A minibinder against Marinimicrobia RNA 2',3'-cyclic phosphodiesterase

The starting design was a 94-residue helical minibinder that lay across loops and strands of RNA 2',3'-cyclic phosphodiesterase from a Marinimicrobia bacterium. All structures and outcomes described here were computed predictions, untested by experiment.

Target sequence: MAESLLRTFISVSLPKEIVNIKKMLQSTIDSKGAEIKWVRDGNMHLSLKFIGHTPEASVDDLNTTLKSITEEFSTISLSLVGSGCFPRPERARTLWVGIAGELDKLDDFVVAINAHLDPLGFPIQERKFIPHVTLARIKYPQKHTPDVTQFLNTTFAELPMKISRINLMSSQLFSKGAVYTILGTHFLVSKA

Starting binder sequence: SEERRRRFRAFMERYRALAGEFLRLRDEIRRNRDFSPESMFRLFYAFRKLMNHLNDSLEDIYLVYPEDYSDIEKLIERLAREFEKELYDFLRNN

The two are predicted to dock like this:
């Protein structure tokens, strides 16, 4: 019997203060004549892995596996630092805030997630993991290409964040944007 | 532009391999009427590898400085929709 497929990903929640950073950075861009799709305040996150199409029956196995992984990792200390874009300022498609801190430990954690999910049928992501928080997307062609120079040159005080837990999320795309649902939450080990 | 053509050829070569594997498994399952968990695992695994390649290739396009990358973006989006439809049609009919 065919069943509906979820679209899932693994995420880390952000400190509430990210909203202030987004509002400040958003004010640096004159969007008159440009269409920029800003991520809703509640939808901003750090994505660790996009899983994709997921049968509802697989959710329990995913959660069990994620729990086992988080039990082997202590909390990860990071900070939200700086602004950037992909691919290039002259025709940016993604505007983001960067991540610094215990990046090697974060990489090890993401590698472990990929390795444990592969036997469940969720292939290892071959593209290098580049941690970032997406603030906006820009689709082309545009009548006027947005000038992102000030966005890229604006600084803000580093905002500490800690990965103490991860969420298995599903997303549903509606005409007015994505809606996220938490399918499970898994806690990393507190440092002694 | 020579780097762009190289990247597009590499994209197409891997795409053909991944798409071919997904379609071969789908046809094998349908032909043999083998909807076992093992067969469905292989089909979903192949599908996800294909989708990962399509999604990752959009990032590679953003890193390249192409004249017509909007056309390649549209191609990749169309391929993703077509294979998503192939999967849903297969699941609905079986």
């Amino acid at each position: 019997m065919a069943e509906s497929l979820l679209r899932t990903f693994i995420s880390v929640s952000l400190p509430k203060e990210i909203v202030n950073i987004k509002k400040m950075l958003q004010s640096t861009i004159d969007s008159k004549g440009a269409e920029i799709k800003w991520v809703r305040d509640g939808n901003m996150h750090l994505s660790l892995k996009f899983i994709g199409h997921t049968p509802e029956a697989s959710v329990d196995d995913l959660n069990t596996t994620l729990k086992s992984i988080t039990e082997e990792f202590s909390t990860i200390s990071l900070s939200l630092v700086g602004s950037g874009c992909f691919p290039r300022p002259e025709r940016a498609r993604t505007l983001w805030v960067g991540i610094a801190g215990e990046l090697d430990k974060l990489d090890d954690f993401v590698v472990a997630i990929n390795a444990h999910l592969d036997p469940l049928g969720f292939p290892i992501q071959e593209r290098k993991f580049i941690p970032h928080v997406t603030l906006a997307r820009i689709k082309y062609p545009q009548k006027h290409t947005p000038d992102v120079t000030q966005f890229l040159n604006t600084t803000f005080a580093e905002l500490p964040m800690k990965i103490s837990r991860i969420n298995l999320m599903s997303s549903q795309l509606f005409s007015k944007g994505a809606v996220y649902t938490i399918l499970g939450t898994h806690f990393l080990v507190s440092k002694a | 532009s020579e780097e762009r053509r190289r990247r597009f050829r590499a994209f197409m070569e891997r795409y053909r391999a991944l798409a071919g594997e997904f379609l071969r498994l789908r046809d094998e399952i349908r032909r043999n009427r083998d909807f076992s968990p093992e067969s469905m695992f292989r089909l979903f695994y192949a599908f996800r590898k294909l989708m990962n390649h399509l999604n990752d290739s959009l990032e590679d396009i953003y890193l390249v400085y192409p004249e017509d990358y909007s056309d390649i973006e549209k191609l990749i989006e169309r391929l993703a929709r077509e294979f998503e439809k192939e999967l849903y049609d297969f699941l609905r009919n079986n």

The binder's second helix supplied most of the interface. Its Phe41, Tyr45 and Arg48 covered the target's Asp118 to Pro123 stretch, while its Asp56 and Asp60 met target Gln125 and Arg127. On the third helix, Glu84 engaged target Arg7 and His53. Below, residues belong to the binder unless marked as the target's.

The first design was p.Glu59Asp + p.Glu73Lys + p.Leu91Phe. Glu59 in the second helix had grazed target Phe86 and Arg127; in the third, Glu73 had paired with target Arg93 and Leu91 had rested on target Leu5. It ranked worse than the start, which remained the running best. Asp59 formed salt bridges to target Arg93 and Arg127, but Lys73 and Phe91 lost the old contacts. Putting a positive charge near an arginine may have contributed.

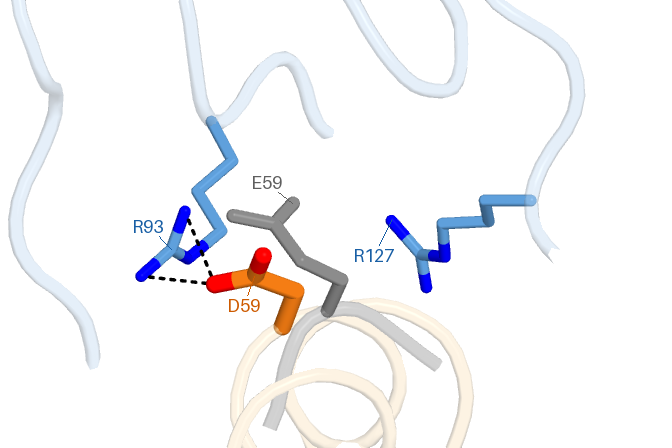
The p.Glu59Asp site near target Arg93 and Arg127, with the old binder overlaid on the new pose (old side chain gray, new orange, target blue). Throughout, dashed lines are the polar contacts of just the one model drawn; the discussion ignores those that don't recur across predictions.

Next came p.Pro66Asp, at a loop position with no lasting target contact. Predicted affinity rose, and this became the running best. Asp66 lay against target Arg88 and made a backbone hydrogen bond with it. An acid probably suited this basic neighbor, and removing proline may have freed the backbone.

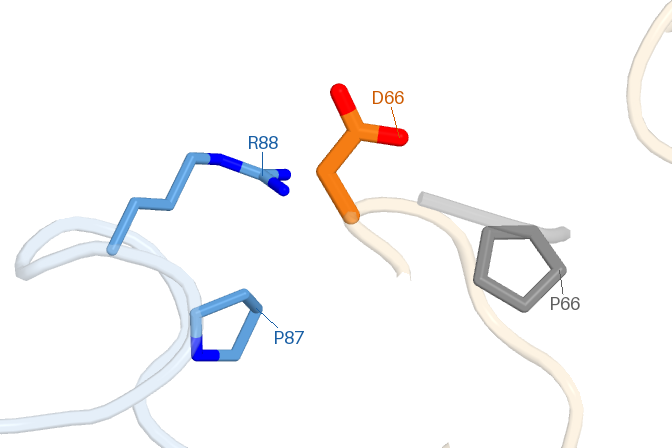
The p.Pro66Asp site near target Pro87 and Arg88, with the old binder overlaid on the new pose.

In p.Tyr62Glu + p.Tyr65Trp + p.Asp66Gln, Tyr62 had made a backbone hydrogen bond to target Thr94, Tyr65 had brushed target Pro87, and Asp66 had held target Arg88. The design ranked worse and was dropped. Glu62 hydrogen-bonded to target Thr94, Trp65 stayed peripheral, and Gln66 kept the backbone bond but lost the packing. Losing the acid at 66 was a plausible cause, though not isolated.

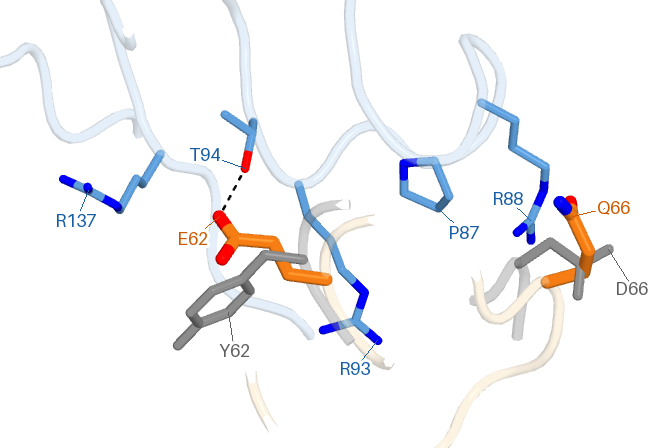
The p.Tyr62Glu and p.Asp66Gln sites with target Arg88, Arg93 and Thr94.

The design p.Asn55Ser + p.Ile61Val + p.Leu63Ser shortened second-helix side chains. Asn55 had contacted target Phe50, Ile61 target Arg93, and Leu63 target Phe86, Thr94 and His132. Predicted affinity was about unchanged, and the running best stood. Ser55 and Val61 only skimmed their partners, while Ser63 retained target Phe86, suggesting that the lost packing mattered little.

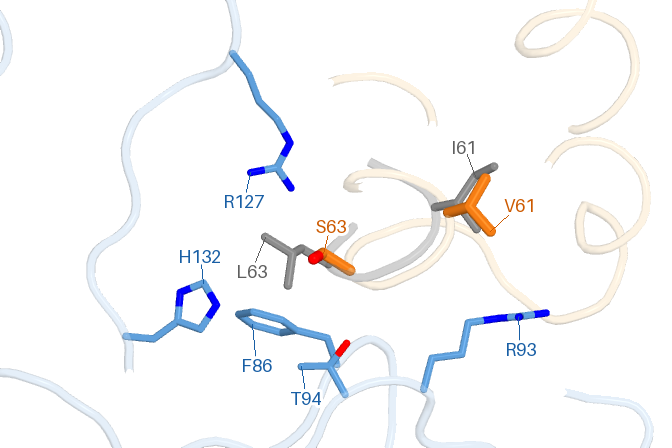
The p.Leu63Ser and p.Ile61Val sites with target Phe86, Arg93, Thr94 and His132.

Before p.Phe41His + p.Asp56Asn, Phe41 had covered target Pro119, Leu120 and Gly121, and Asp56 had hydrogen-bonded to target Gln125 and the backbone of target Arg127. Predicted affinity fell sharply, and the pair was discarded. His41 touched only target Leu120; Asn56 kept the bond to target Gln125 but lost the backbone bond. The smaller, more polar histidine probably covered the nonpolar patch poorly.

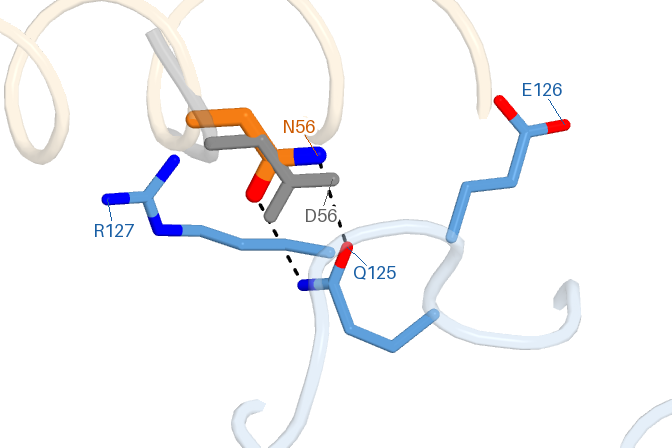
The p.Asp56Asn site with target Gln125, Glu126 and Arg127.

The following design was p.Arg48Gln + p.Asp56Asn. Arg48 had bonded to the backbone of target His53 and Gly121 and lain against target Phe122 and Pro123, while Asp56 had the contacts just described. It ranked better and became the running best. Gln48 retained target His53 and Pro123, Asn56 behaved as before, and Phe44 shifted from target Leu5 to target Pro55, Gly121 and Phe122. A shorter, neutral residue at 48 may have let that ring settle. Since both designs contained Asn56, the preceding fall pointed to His41.

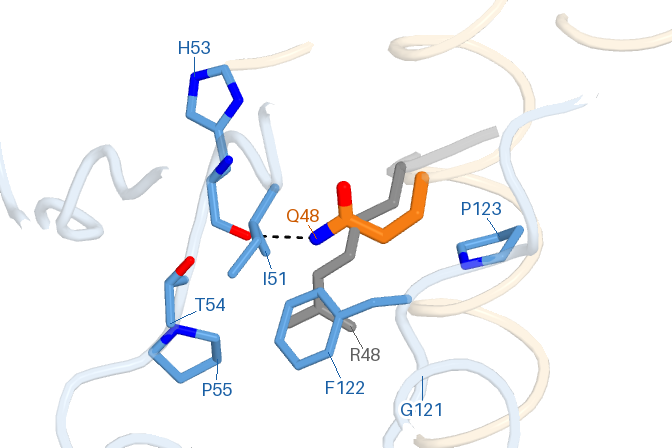
The p.Arg48Gln site with target His53, Pro55, Gly121, Phe122 and Pro123.

On the third helix, p.Tyr88Ile replaced a tyrosine that by then had no consistent target contact. The ranking hardly moved, so the running best was retained. Ile88 reached target Leu5 and Met51 met target His53, but this nonpolar contact apparently added little alone.

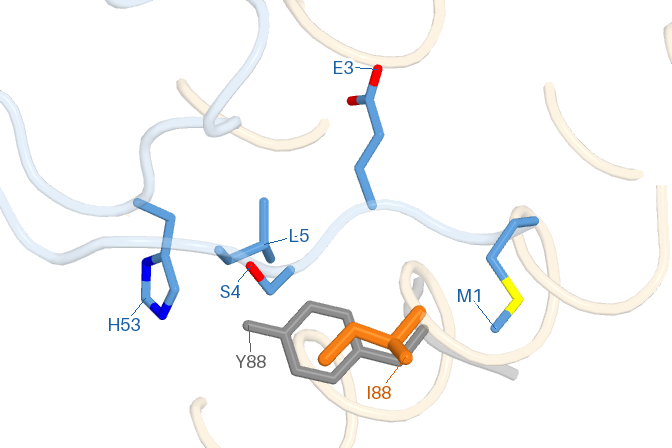
The p.Tyr88Ile site with target Leu5 and His53.

The design p.Phe41Glu + p.Tyr45Thr replaced neighboring aromatic rings. Phe41 had rested on target Pro119 and Gly121, while Tyr45 had hydrogen-bonded to target Asp118 and covered target Gly121 and Pro123. It ranked far worse and was set aside. The binder could not be placed reliably, so its new contacts were unknown. Together, the rings probably anchored the helix on a surface that small or charged side chains could not cover.

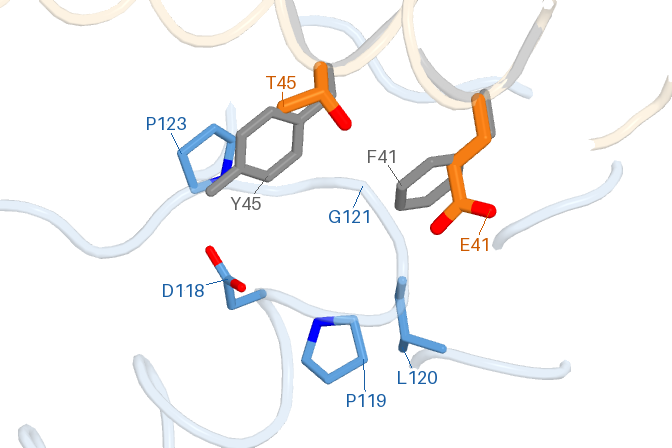
The p.Phe41Glu and p.Tyr45Thr sites, overlaid on the earlier design's pose, with target Asp118, Pro119, Gly121 and Pro123.

Near the binder's C-terminus, p.Leu91Ile + p.Arg92His changed residues without stable target partners. Predicted affinity held level, and neither mutation was kept. Ile91 remained unengaged, while His92 touched target Ala2 and bonded to the backbone of target Glu3. Contacts with a potentially mobile chain end may have been worth little.

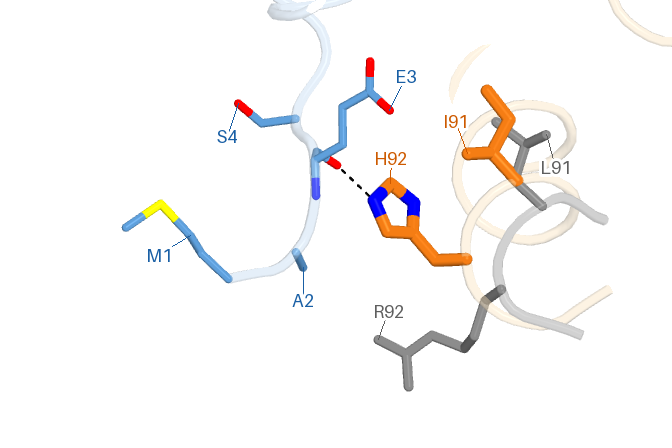
The p.Arg92His and p.Leu91Ile sites with target Met1 through Ser4.

With p.Leu63Tyr, a ring replaced a leucine that had leaned on target Phe86. The design ranked about the same, leaving the running best in place. Tyr63 kept that contact, reached target Thr94 and hydrogen-bonded to target Arg137. These added contacts did not explain the flat outcome.

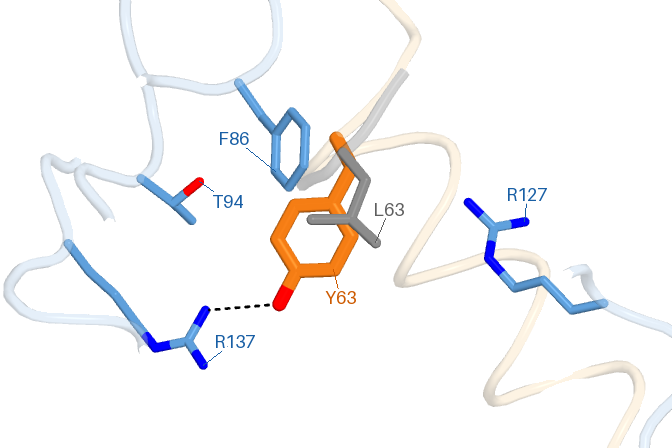
The p.Leu63Tyr site with target Phe86, Thr94 and Arg137.

In p.Asn56Gln + p.Asp66Trp, Asn56 had bonded to target Gln125 and lain against target Arg127, and Asp66 had by then formed a salt bridge with target Arg88. Predicted affinity fell, and the design was dropped. Gln56 made only a backbone hydrogen bond with target Arg127, and Trp66 found no regular partner. This again suggested a preference for an acid at 66, although the longer amide at 56 could also have hurt.

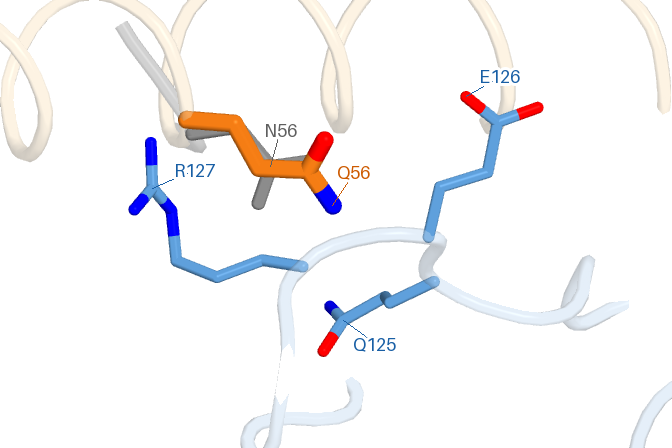
The p.Asn56Gln site with target Gln125, Glu126 and Arg127.

Then came p.Tyr62Phe + p.Glu84Tyr. Tyr62 had rested against target Arg93, and Glu84 had touched and hydrogen-bonded to target His53. This design ranked far below the running best and was not kept. Phe62 preserved its contact, whereas Tyr84 lay on target Leu5 and His53 without the hydrogen bond. Exchanging the acid at 84 for a bulky ring seemed the likelier cause, though neither mutation was tried alone.

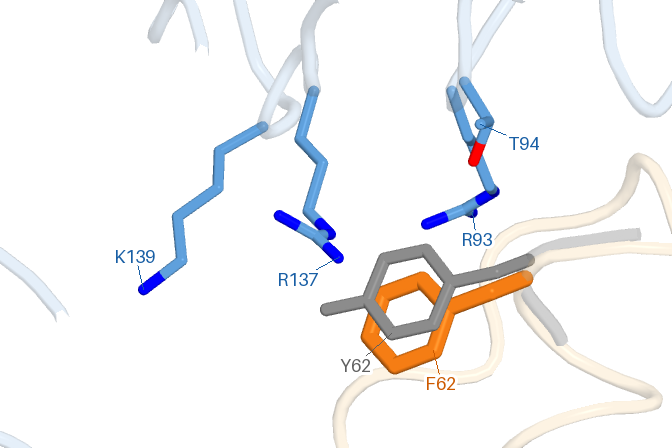
The p.Tyr62Phe site with target Arg93, Thr94, Arg137 and Lys139.

The design p.Tyr62Gln + p.Leu63Glu + p.Tyr88Ile revisited Tyr62, which had contacted target Arg93, Leu63, which had contacted target Phe86, and the unengaged Tyr88. Predicted affinity rose, and all three mutations entered the running best. Glu63 kept target Phe86 and added a salt bridge to target Arg127, Gln62 made only glancing contacts, and Ile88 again met target Leu5. Because Ile88 alone had been neutral, the new charge pair was a plausible source of the gain, although Gln62 may have shared in it.

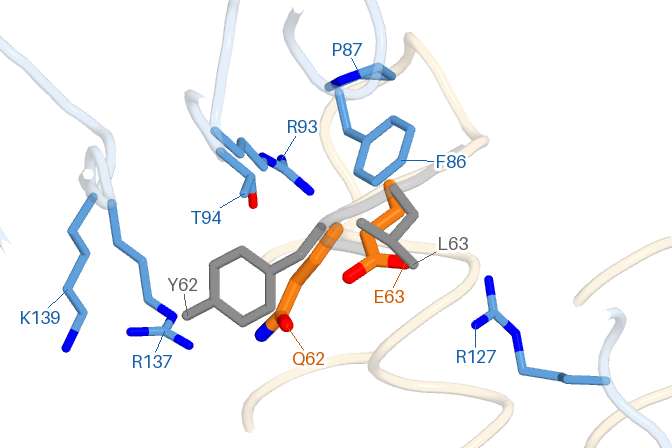
The p.Leu63Glu and p.Tyr62Gln sites with target Phe86, Arg93 and Arg127.

The single mutation p.Glu63Gln removed the charge from the residue touching target Phe86 and paired with target Arg127. Predicted affinity was essentially unchanged, and Glu63 stayed. Gln63 kept the ring contact without the salt bridge, which argued against that bridge alone explaining the previous gain.

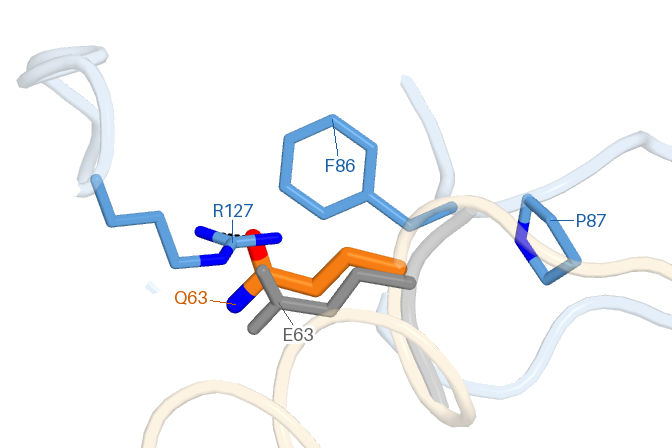
The p.Glu63Gln site with target Phe86, Pro87 and Arg127.

In p.Asn52Gln + p.Leu87Tyr, Asn52 on the second helix had just reached target Pro123 and Ile124, and Leu87 on the third had grazed target Leu5. The design ranked better and became the running best. Gln52 hydrogen-bonded to the backbone of target Pro123 and Ile124, while Tyr87 remained marginal. Phe47 also gained target Leu5, and Lys49 paired with target Glu126. Glutamine's extra reach probably helped, though its effect was not separated from that of Tyr87.

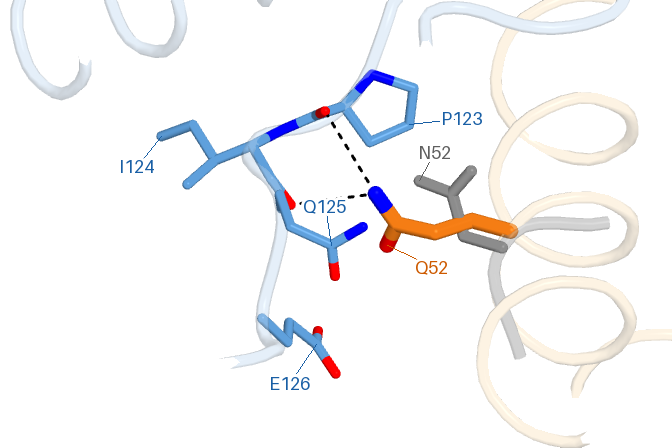
The p.Asn52Gln site with target Pro123 through Glu126.

That design was the best overall and ranked far better than the start, with a confidently predicted interface. It carried p.Arg48Gln + p.Asn52Gln + p.Asp56Asn + p.Tyr62Gln + p.Leu63Glu + p.Pro66Asp + p.Leu87Tyr + p.Tyr88Ile.

Final binder sequence: SEERRRRFRAFMERYRALAGEFLRLRDEIRRNRDFSPESMFRLFYAFQKLMQHLNNSLEDIQEVYDEDYSDIEKLIERLAREFEKEYIDFLRNN

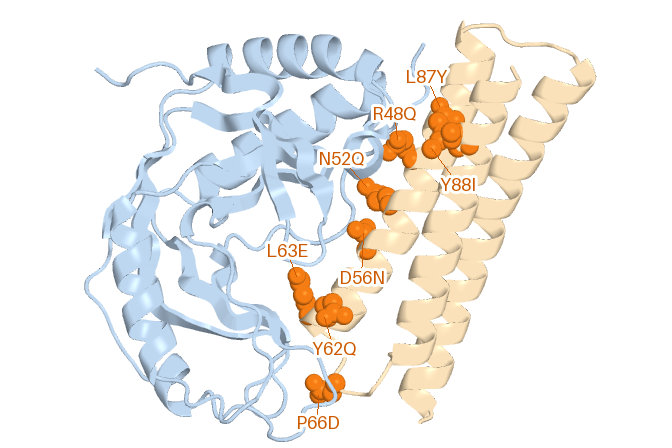
The final complex, with the target pale blue, the binder pale orange and side chains that differ from the start as orange spheres.

Overall, the predictions favored aromatic residues at binder positions 41 and 45 over the target's Asp118 to Pro123 stretch, with Phe44 alongside. They favored designs with glutamines at 48 and 52 bonding to target backbone, glutamate at 84 beside target Arg7 and His53, and aspartate at 66 beside target Arg88, the only gain traced to a single mutation. Position 63 tolerated varied side chains, and extra contacts from 88 or 92 to the target's N-terminal segment made little difference. The predictions disfavored designs that put polar residues at 41, removed the acids at 66 or 84, or reversed the charge at 73, although each of those changes came with other mutations.